# Side-chain swaps in a minibinder against an AbiEii/AbiGii family nucleotidyl transferase

Target, an AbiEii/AbiGii toxin family nucleotidyl transferase from Spirochaetota (possibly a single domain): MDFKQVLSLFIIDLNNHKIDYGLIGGFAMGLLGLNRSTVDLDFLINIDDISKVKNFLINIGYELLYESENVLQFVSPLSDFGEIDIIVAKREISLTMLKNIQKFTILNNSVEINVLSPEDIIGLKLQAIKNDKEREVIDLNDIKFLIKNHRLNLDKIKEYAKILNMKSYIDTIIEDVHNEN

Starting binder, 63 residues: NEFVERYASRDDEAREAANRAYNMLLFIKESGMPISDDEVYRALLRIVGSEDDARFLLRLYLR

This is the structural model for those sequences.
């Protein structure tokens, strides 16, 4: 409730400045039907817009905890405002994900929010699992949920897995979801 | 204006921190979230680094 108001103010600012973004992570999973508690926001943002977003967050009191060429992490000194994590979209694959966003509305259709497609969210989660196996505890369940509860383009998901050398991994996941009915 | 008068003669770092803190206070009010006075104070102190400045800004916020 209150978190959605903070999210709404931030999203309105992103939209007004025509920031090229897509929501990912736990809140995006919530909009896609897997409800879980989170005060954190995760975004994929075009590298060309990173300076604008960074300046805005710092100007409203967020603290930059970590920055690399691929990731920025911000935390508010107010515990209820949570963390904002940004993945930088700079390669063709991730920039293409920003072209395939899905639009949702929140706050009684008053605020439009850009969300990555479920297929692209799965692609990011496969990459996260490859980079850090401890991510599998949560990300595997998220992938299974999306495959089970959405009509997805499985060829696109398999293409991501092929690129990551995870084809057998994704084939096992798809089979597991099928056997669970 | 009391904010402008206080920070007009301060160095750039102090003014920039005060502006960030002031913007955070506006964002809190616009959000409508019920944040305790103690938490607002601690957040102000973290941004401005000075108890005198944090108490001043808290006083403006509570007004």
């Amino acid at each position: 409730m209150d978190f959605k108001q903070v999210l709404s103010l931030f999203i309105i600012d992103l939209n007004n400045h025509k920031i090229d973004y897509g929501l990912i992570g736990g809140f995006a999973m919530g909009l896609l039907g897997l409800n879980r508690s989170t005060v954190d926001l995760d975004f994929l943002i075009n590298i060309d817009d990173i300076s604008k977003v960074k300046n805005f967050l710092i100007n409203i009191g967020y603290e930059l905890l970590y920055e690399s060429e691929n990731v920025l992490q911000f935390v508010s000194p107010l515990s209820d405002f949570g963390e904002i994590d940004i993945i930088v979209a700079k390669r063709e694959i991730s920039l293409t994900m920003l072209k395939n966003i899905q639009k949702f509305t929140i706050l009684n259709n008053s605020v439009e929010i850009n969300v990555l497609s479920p297929e692209d969210i799965i692609g990011l989660k496969l990459q996260a699992i490859k980079n850090d196996k401890e991510r599998e505890v949560i990300d595997l369940n998220d992938i299974k949920f999306l495959i089970k509860n959405h009509r997805l383009n499985l060829d696109k998901i398999k293409e991501y897995a092929k690129i990551l050398n995870m084809k057998s991994y994704i084939d096992t996941i798809i089979e597991d979801v099928h056997n669970e009915n | 204006n009391e904010f402008v008068e206080r920070y007009a003669s301060r160095d750039d770092e102090a003014r920039e921190a005060a502006n960030r803190a002031y913007n955070m206070l506006l964002f809190i009010k616009e959000s409508g979230m019920p944040i305790s006075d103690d938490e607002v104070y601690r957040a102000l102190l973290r941004i401005v680094g000075s108890e005198d400045d944090a108490r001043f800004l808290l006083r403006l916020y509570l007004r």

The binder meets the target with its second and third helices and the loop between them. The site is a hydrophobic patch formed by target Val6, Leu9, Ile60, Pro77, Leu78 and Phe81, with polar residues such as Asn59, Glu63, Ser79 and Asp80 around it.

Structures and outcomes are all computed, with each effect coming from a comparison of predicted interfaces and none from measurement. Each design is built on and judged against the template, meaning the best binder so far. Swaps always refer to binder residues.

## Design 1: Ser9Gly/Met33Ile

Ser9, in an early loop, has no lasting contact with the target. Met33, in the loop after helix 2, rests against target Asp2, Val6, Asp80 and Phe81. Carrying both swaps, the binder is predicted to bind better than the starting template.

Gly9 also stays clear of the target, while Ile33 keeps all of methionine's partners but Val6. Binder Met24 gains target Gly61, and binder Glu39 no longer lies near the like-charged target Asp80. A shorter, branched side chain may settle the loop, but neither swap is tested alone. Both are carried forward.

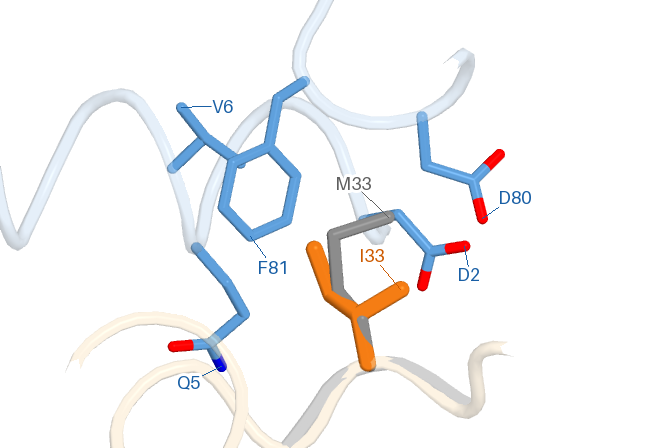
Met33Ile beside target Asp2, Val6, Asp80 and Phe81, with the old side chain gray, the new one orange and target residues blue. The close-ups each come from a single predicted structure, whose polar contacts are dashed; only those that persist from model to model count as bonds in the text.

## Design 2: Ile28Phe

Ile28, on helix 2, sits against target Leu78 and Phe81. On a quick computational pass, phenylalanine here seems to hurt binding badly.

The model finds no reliable placement for the binder, so there are no new contacts to read. The ring plausibly fits poorly in a space that suits isoleucine. The template stands.

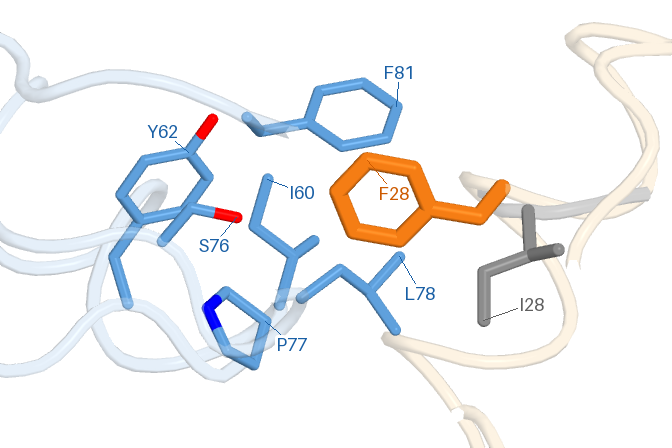
Ile28Phe with target Ile60, Tyr62, Pro77, Leu78 and Phe81.

## Design 3: Glu30Arg

Glu30, late in helix 2, leans on target Leu9. Adding Glu30Arg should, by prediction, make binding tighter.

Arg30 forms a salt bridge with target Asp13. Replacing an acid with a long, positive side chain likely suits this acidic edge of the patch. This design becomes the template.

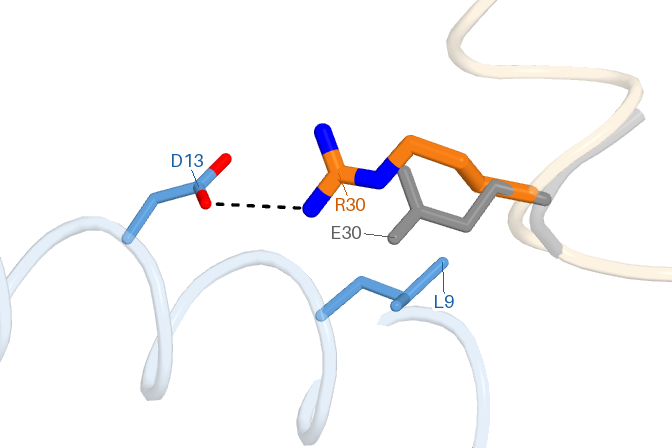
Glu30Arg with target Leu9 and Asp13.

## Design 4: Ser31Tyr

Ser31, on helix 2, only grazes target Gln5, Leu9 and Phe81. With tyrosine introduced, the predicted affinity falls sharply.

The complex is too uncertain to assign contacts. Light contact need not mean spare room, and serine may be about as large as this gap allows. The swap is dropped.

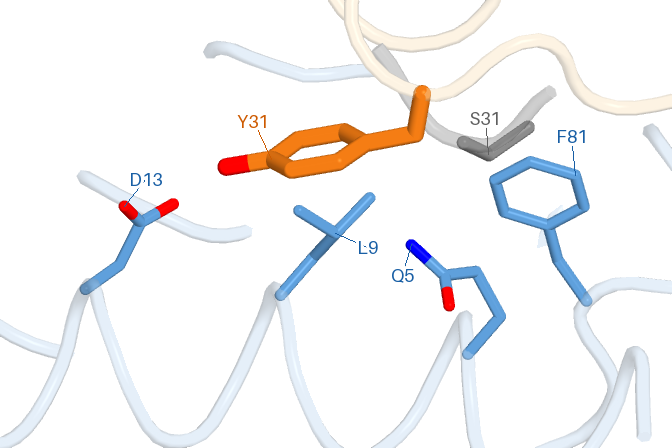
Ser31Tyr, overlaid on the template's pose, with target Gln5, Leu9, Asp13 and Phe81.

## Design 5: Ile33Glu

In the current template, the loop residue Ile33 contacts target Val6. It would seem from the model that Ile33Glu leaves affinity much lower.

No dependable binding arrangement emerges. Glutamate gives up a hydrophobic side chain and brings negative charge toward target Asp2 and Asp80, and either could be costly. Ile33 stays.

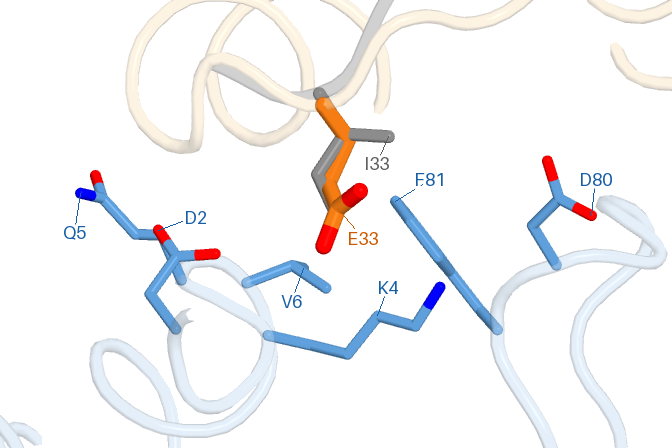
Ile33Glu with target Asp2, Gln5, Val6, Asp80 and Phe81.

## Design 6: Ala43Arg

Ala43, on helix 3, lies against target Pro77 and Leu78. One would expect the Ala43Arg variant to bind far more weakly than the template.

The model cannot settle on a docked position. A methyl group probably lets the helix lie close to this target loop, where arginine would add both bulk and charge. The template is unchanged.

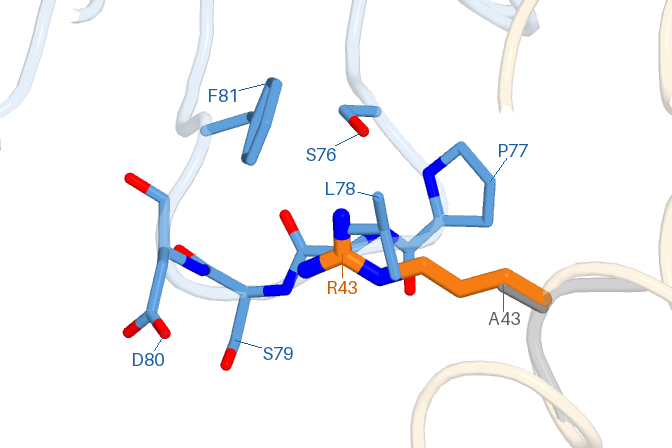
Ala43Arg, overlaid on the template's pose, with target Pro77, Leu78, Ser79 and Asp80.

## Design 7: Ile28Phe/Ile33His

Ile28 contacts target Leu78 and Phe81, and Ile33 contacts target Val6. Carrying this pair, the binder is predicted to bind much worse than the template.

Phe28 keeps its predecessor's partners and adds target Tyr62 and Pro77. His33 lies against target Asp80 and Phe81, hydrogen-bonding to the aspartate. Binder Met24 and Arg46 also pick up target Pro77. In exchange, Met24 loses target Leu78, binder Phe27 loses target Phe81, and the Arg30 salt bridge breaks.

The new contacts appear to come at the expense of the existing fit. Ile28Phe is already damaging alone, so the histidine's share is unknown. Neither is kept.

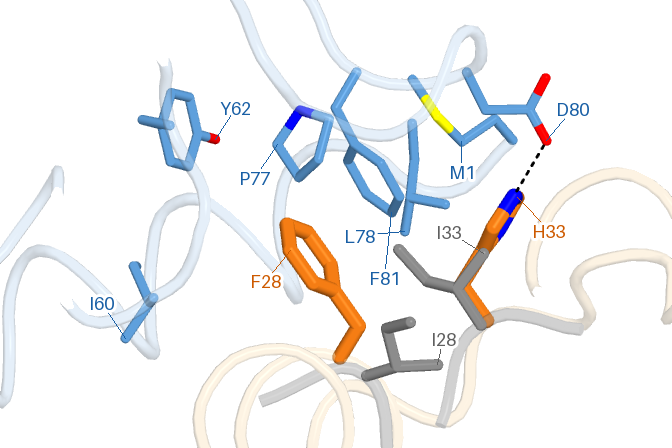
Ile28Phe/Ile33His with target Tyr62, Pro77, Leu78, Asp80 and Phe81.

## Design 8: Ile35Tyr

Ile35, in the loop before helix 3, nestles against target Leu78 and Phe81. A quick pass on Ile35Tyr predicts serious harm to binding.

Tyr35 holds both partners and adds target Asp80, while binder Asn23 gains a hydrogen bond to the backbone of target Asn59. Binder Glu39, however, loses its bond to the backbone of target Ser79. The ring may nudge helix 3 out of place, though these changes hardly explain so large a drop. Ile35 stays.

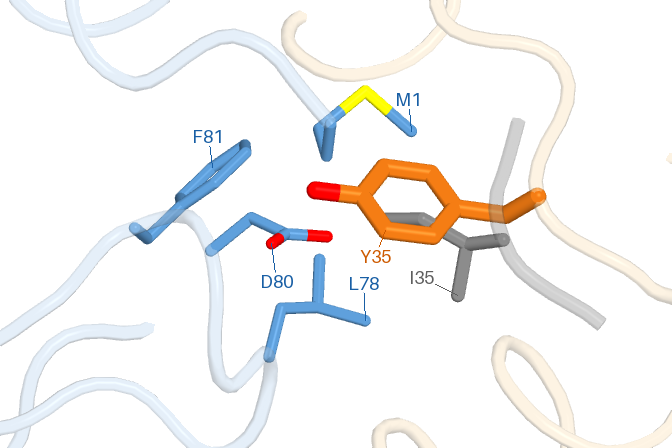
Ile35Tyr with target Met1, Leu78, Asp80 and Phe81.

## Design 9: Met24Val/Arg46Tyr

Met24, on helix 2, spans target Ile60, Gly61 and Leu78. Arg46, on helix 3, forms a salt bridge with target Glu63. Adding both swaps should make the modelled binding far weaker.

The binder's position becomes uncertain. Valine lacks methionine's reach and tyrosine cannot form the salt bridge, so either or both could be responsible. The pair is dropped.

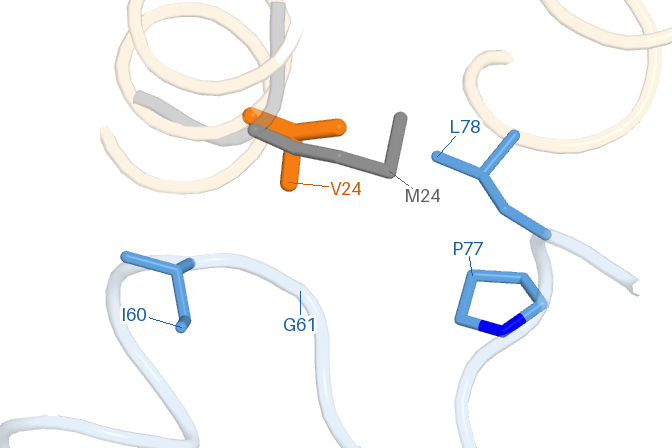
Met24Val with target Ile60, Gly61, Pro77 and Leu78.

## Design 10: Ala43Thr

Ala43 presents its methyl group to target Pro77 and Leu78. With threonine introduced, the computed affinity falls steeply.

Thr43 touches only Leu78, and on helix 2, binder Asn23 loses a hydrogen bond to target Asn59. Together with Ala43Arg, this suggests that even modest extra bulk disturbs the binder's seating. Ala43 stays.

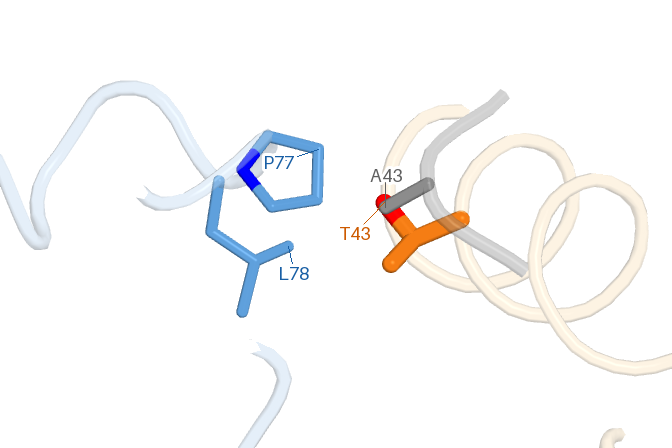
Ala43Thr with target Pro77 and Leu78.

## Design 11: Arg20Ile/Ile28Leu

Both positions are on helix 2, with Arg20 along target Ile58 and Asn59, and Ile28 against target Leu78 and Phe81. It would seem that these swaps leave the predicted affinity far lower.

No trustworthy complex is available to inspect. Isoleucine is shorter than arginine and nonpolar, and leucine branches differently from the isoleucine it replaces. Either might spoil the fit, and their effects cannot be separated. Neither is kept.

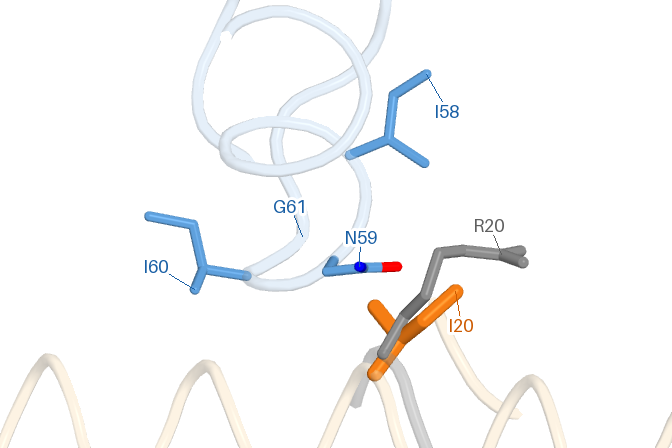
Arg20Ile with target Ile58, Asn59, Ile60 and Gly61.

## Design 12: Asn19Arg

Asn19, on helix 2, just brushes target Asn59. One would expect the Asn19Arg variant to bind about as tightly as the template.

Arg19 hydrogen-bonds to Asn59, while binder Asn23 loses both its hydrogen bond and its packing with that residue. One partner seems simply to replace another. The template stands.

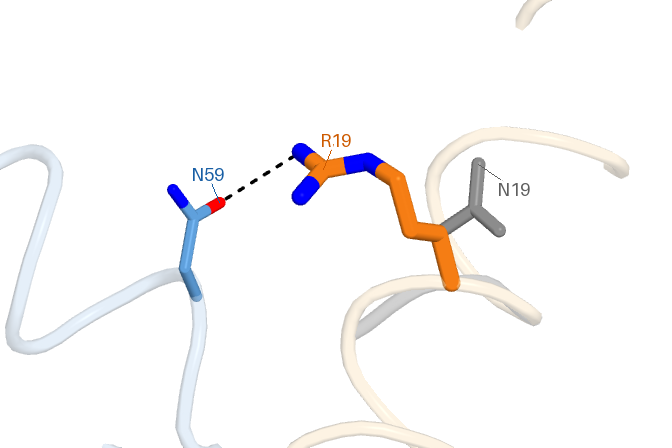
Asn19Arg with target Asn59.

## Design 13: Phe27Tyr

Phe27, on helix 2, sits among target Leu9, Ile60 and Phe81. Carrying Phe27Tyr, the binder is predicted to bind much better than the template.

Tyr27 keeps all these partners and also reaches target Phe56, while binder Asn23 gains a hydrogen bond to the backbone of target Asn59. Tyrosine preserves the ring and extends its tip, probably filling the site more completely. No hydrogen bond from the new hydroxyl is evident. This design becomes the template.

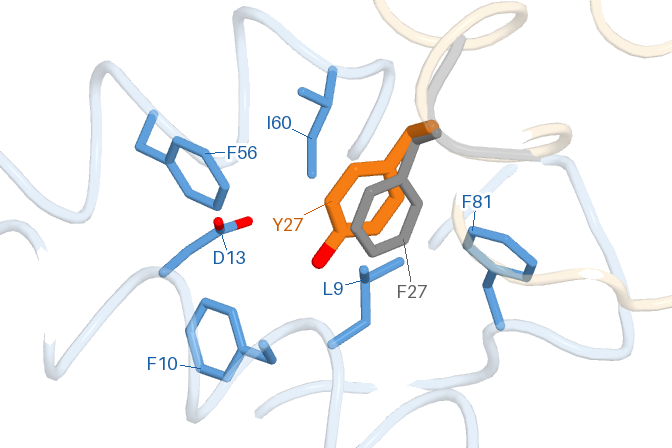
Phe27Tyr with target Leu9, Phe10, Asp13, Phe56, Ile60 and Phe81.

## Design 14: Asn19Ser

Asn19 still makes only glancing contact with target Asn59. On a quick computational pass, Asn19Ser seems binding-neutral.

Ser19 has no consistent target partner. Since longer and shorter side chains give similar results, this position probably contributes little. The swap is not kept.

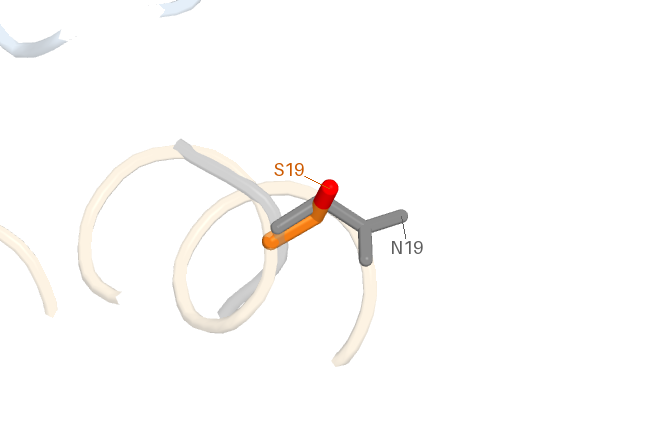
Asn19Ser, with no target residue near enough to draw.

## Design 15: Glu13Ala

Binder Glu13, early in helix 2, makes no regular contact with the target. Adding Glu13Ala should make no real difference to predicted binding.

Ala13 is likewise out of reach, so the lost charge presumably matters little to the interface. The template stands.

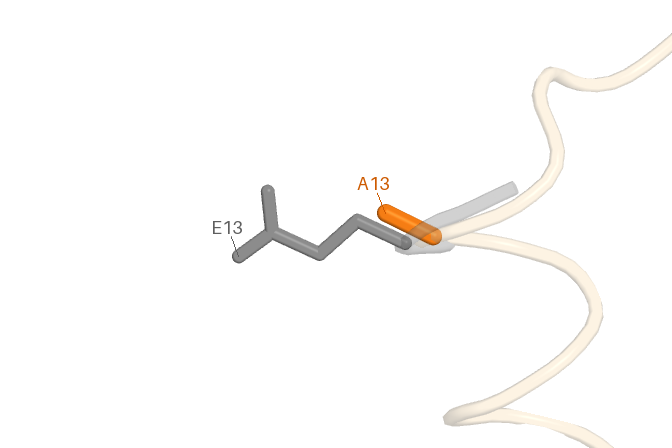
Glu13Ala, with no target residue in range.

## Design 16: Ser36Pro

Ser36, in the loop before helix 3, has no stable target contact. With proline introduced, the modelled affinity holds steady.

Pro36 makes no lasting contact either. The close approach of binder Glu39 to target Asp80, which comes and goes between models, disappears without evident benefit. The loop seems to tolerate the stiffer residue, but the template stands.

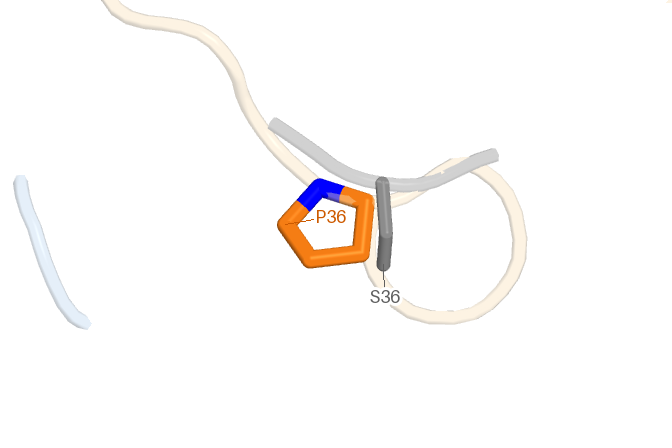
Ser36Pro, with no target residue close by.

## The best design

Design 13 is the best overall, combining Ser9Gly/Met33Ile, Glu30Arg and Phe27Tyr. Its interface is modelled with confidence, and it is predicted to bind far better than the starting binder.

Final sequence: NEFVERYAGRDDEAREAANRAYNMLLYIKRSGIPISDDEVYRALLRIVGSEDDARFLLRLYLR

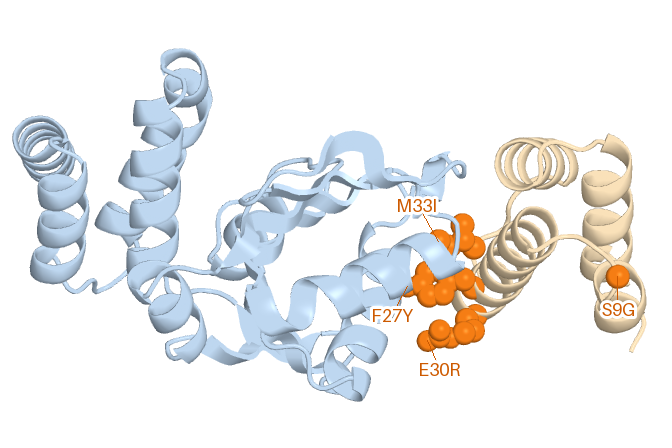
The final complex, with the target pale blue, the binder pale orange and side chains that differ from the start as orange spheres.

## What this target wants

The predictions favor a closely fitted hydrophobic center. Binder position 27 does best with tyrosine, set among target Leu9, Phe56, Ile60 and Phe81. Binder Met24, Ile28 and Ile35 surround target Leu78, and aromatic rings at 28 or 35 are strongly disfavored even where they add contacts. Small side chains are preferred at 31 and 43, with serine against target Phe81 and alanine against target Pro77 and Leu78. In the loop, position 33 favors a nonpolar residue such as isoleucine over an acid.

At the rim, the predictions favor arginine at 30 to pair with target Asp13. The best design also keeps binder Arg46 paired with target Glu63, binder Arg20 along target Ile58 and Asn59, and hydrogen bonds from binder Asn23 and Glu39 to target Asn59 and Ser79, respectively. None of those residues is swapped alone, so their individual worth is uncertain. Binder positions 13, 19 and 36 accept the swaps tried but gain nothing from them.

The main things to avoid are extra bulk where the fit is already close, negative charge beside the target's aspartates, and new contacts that displace existing ones.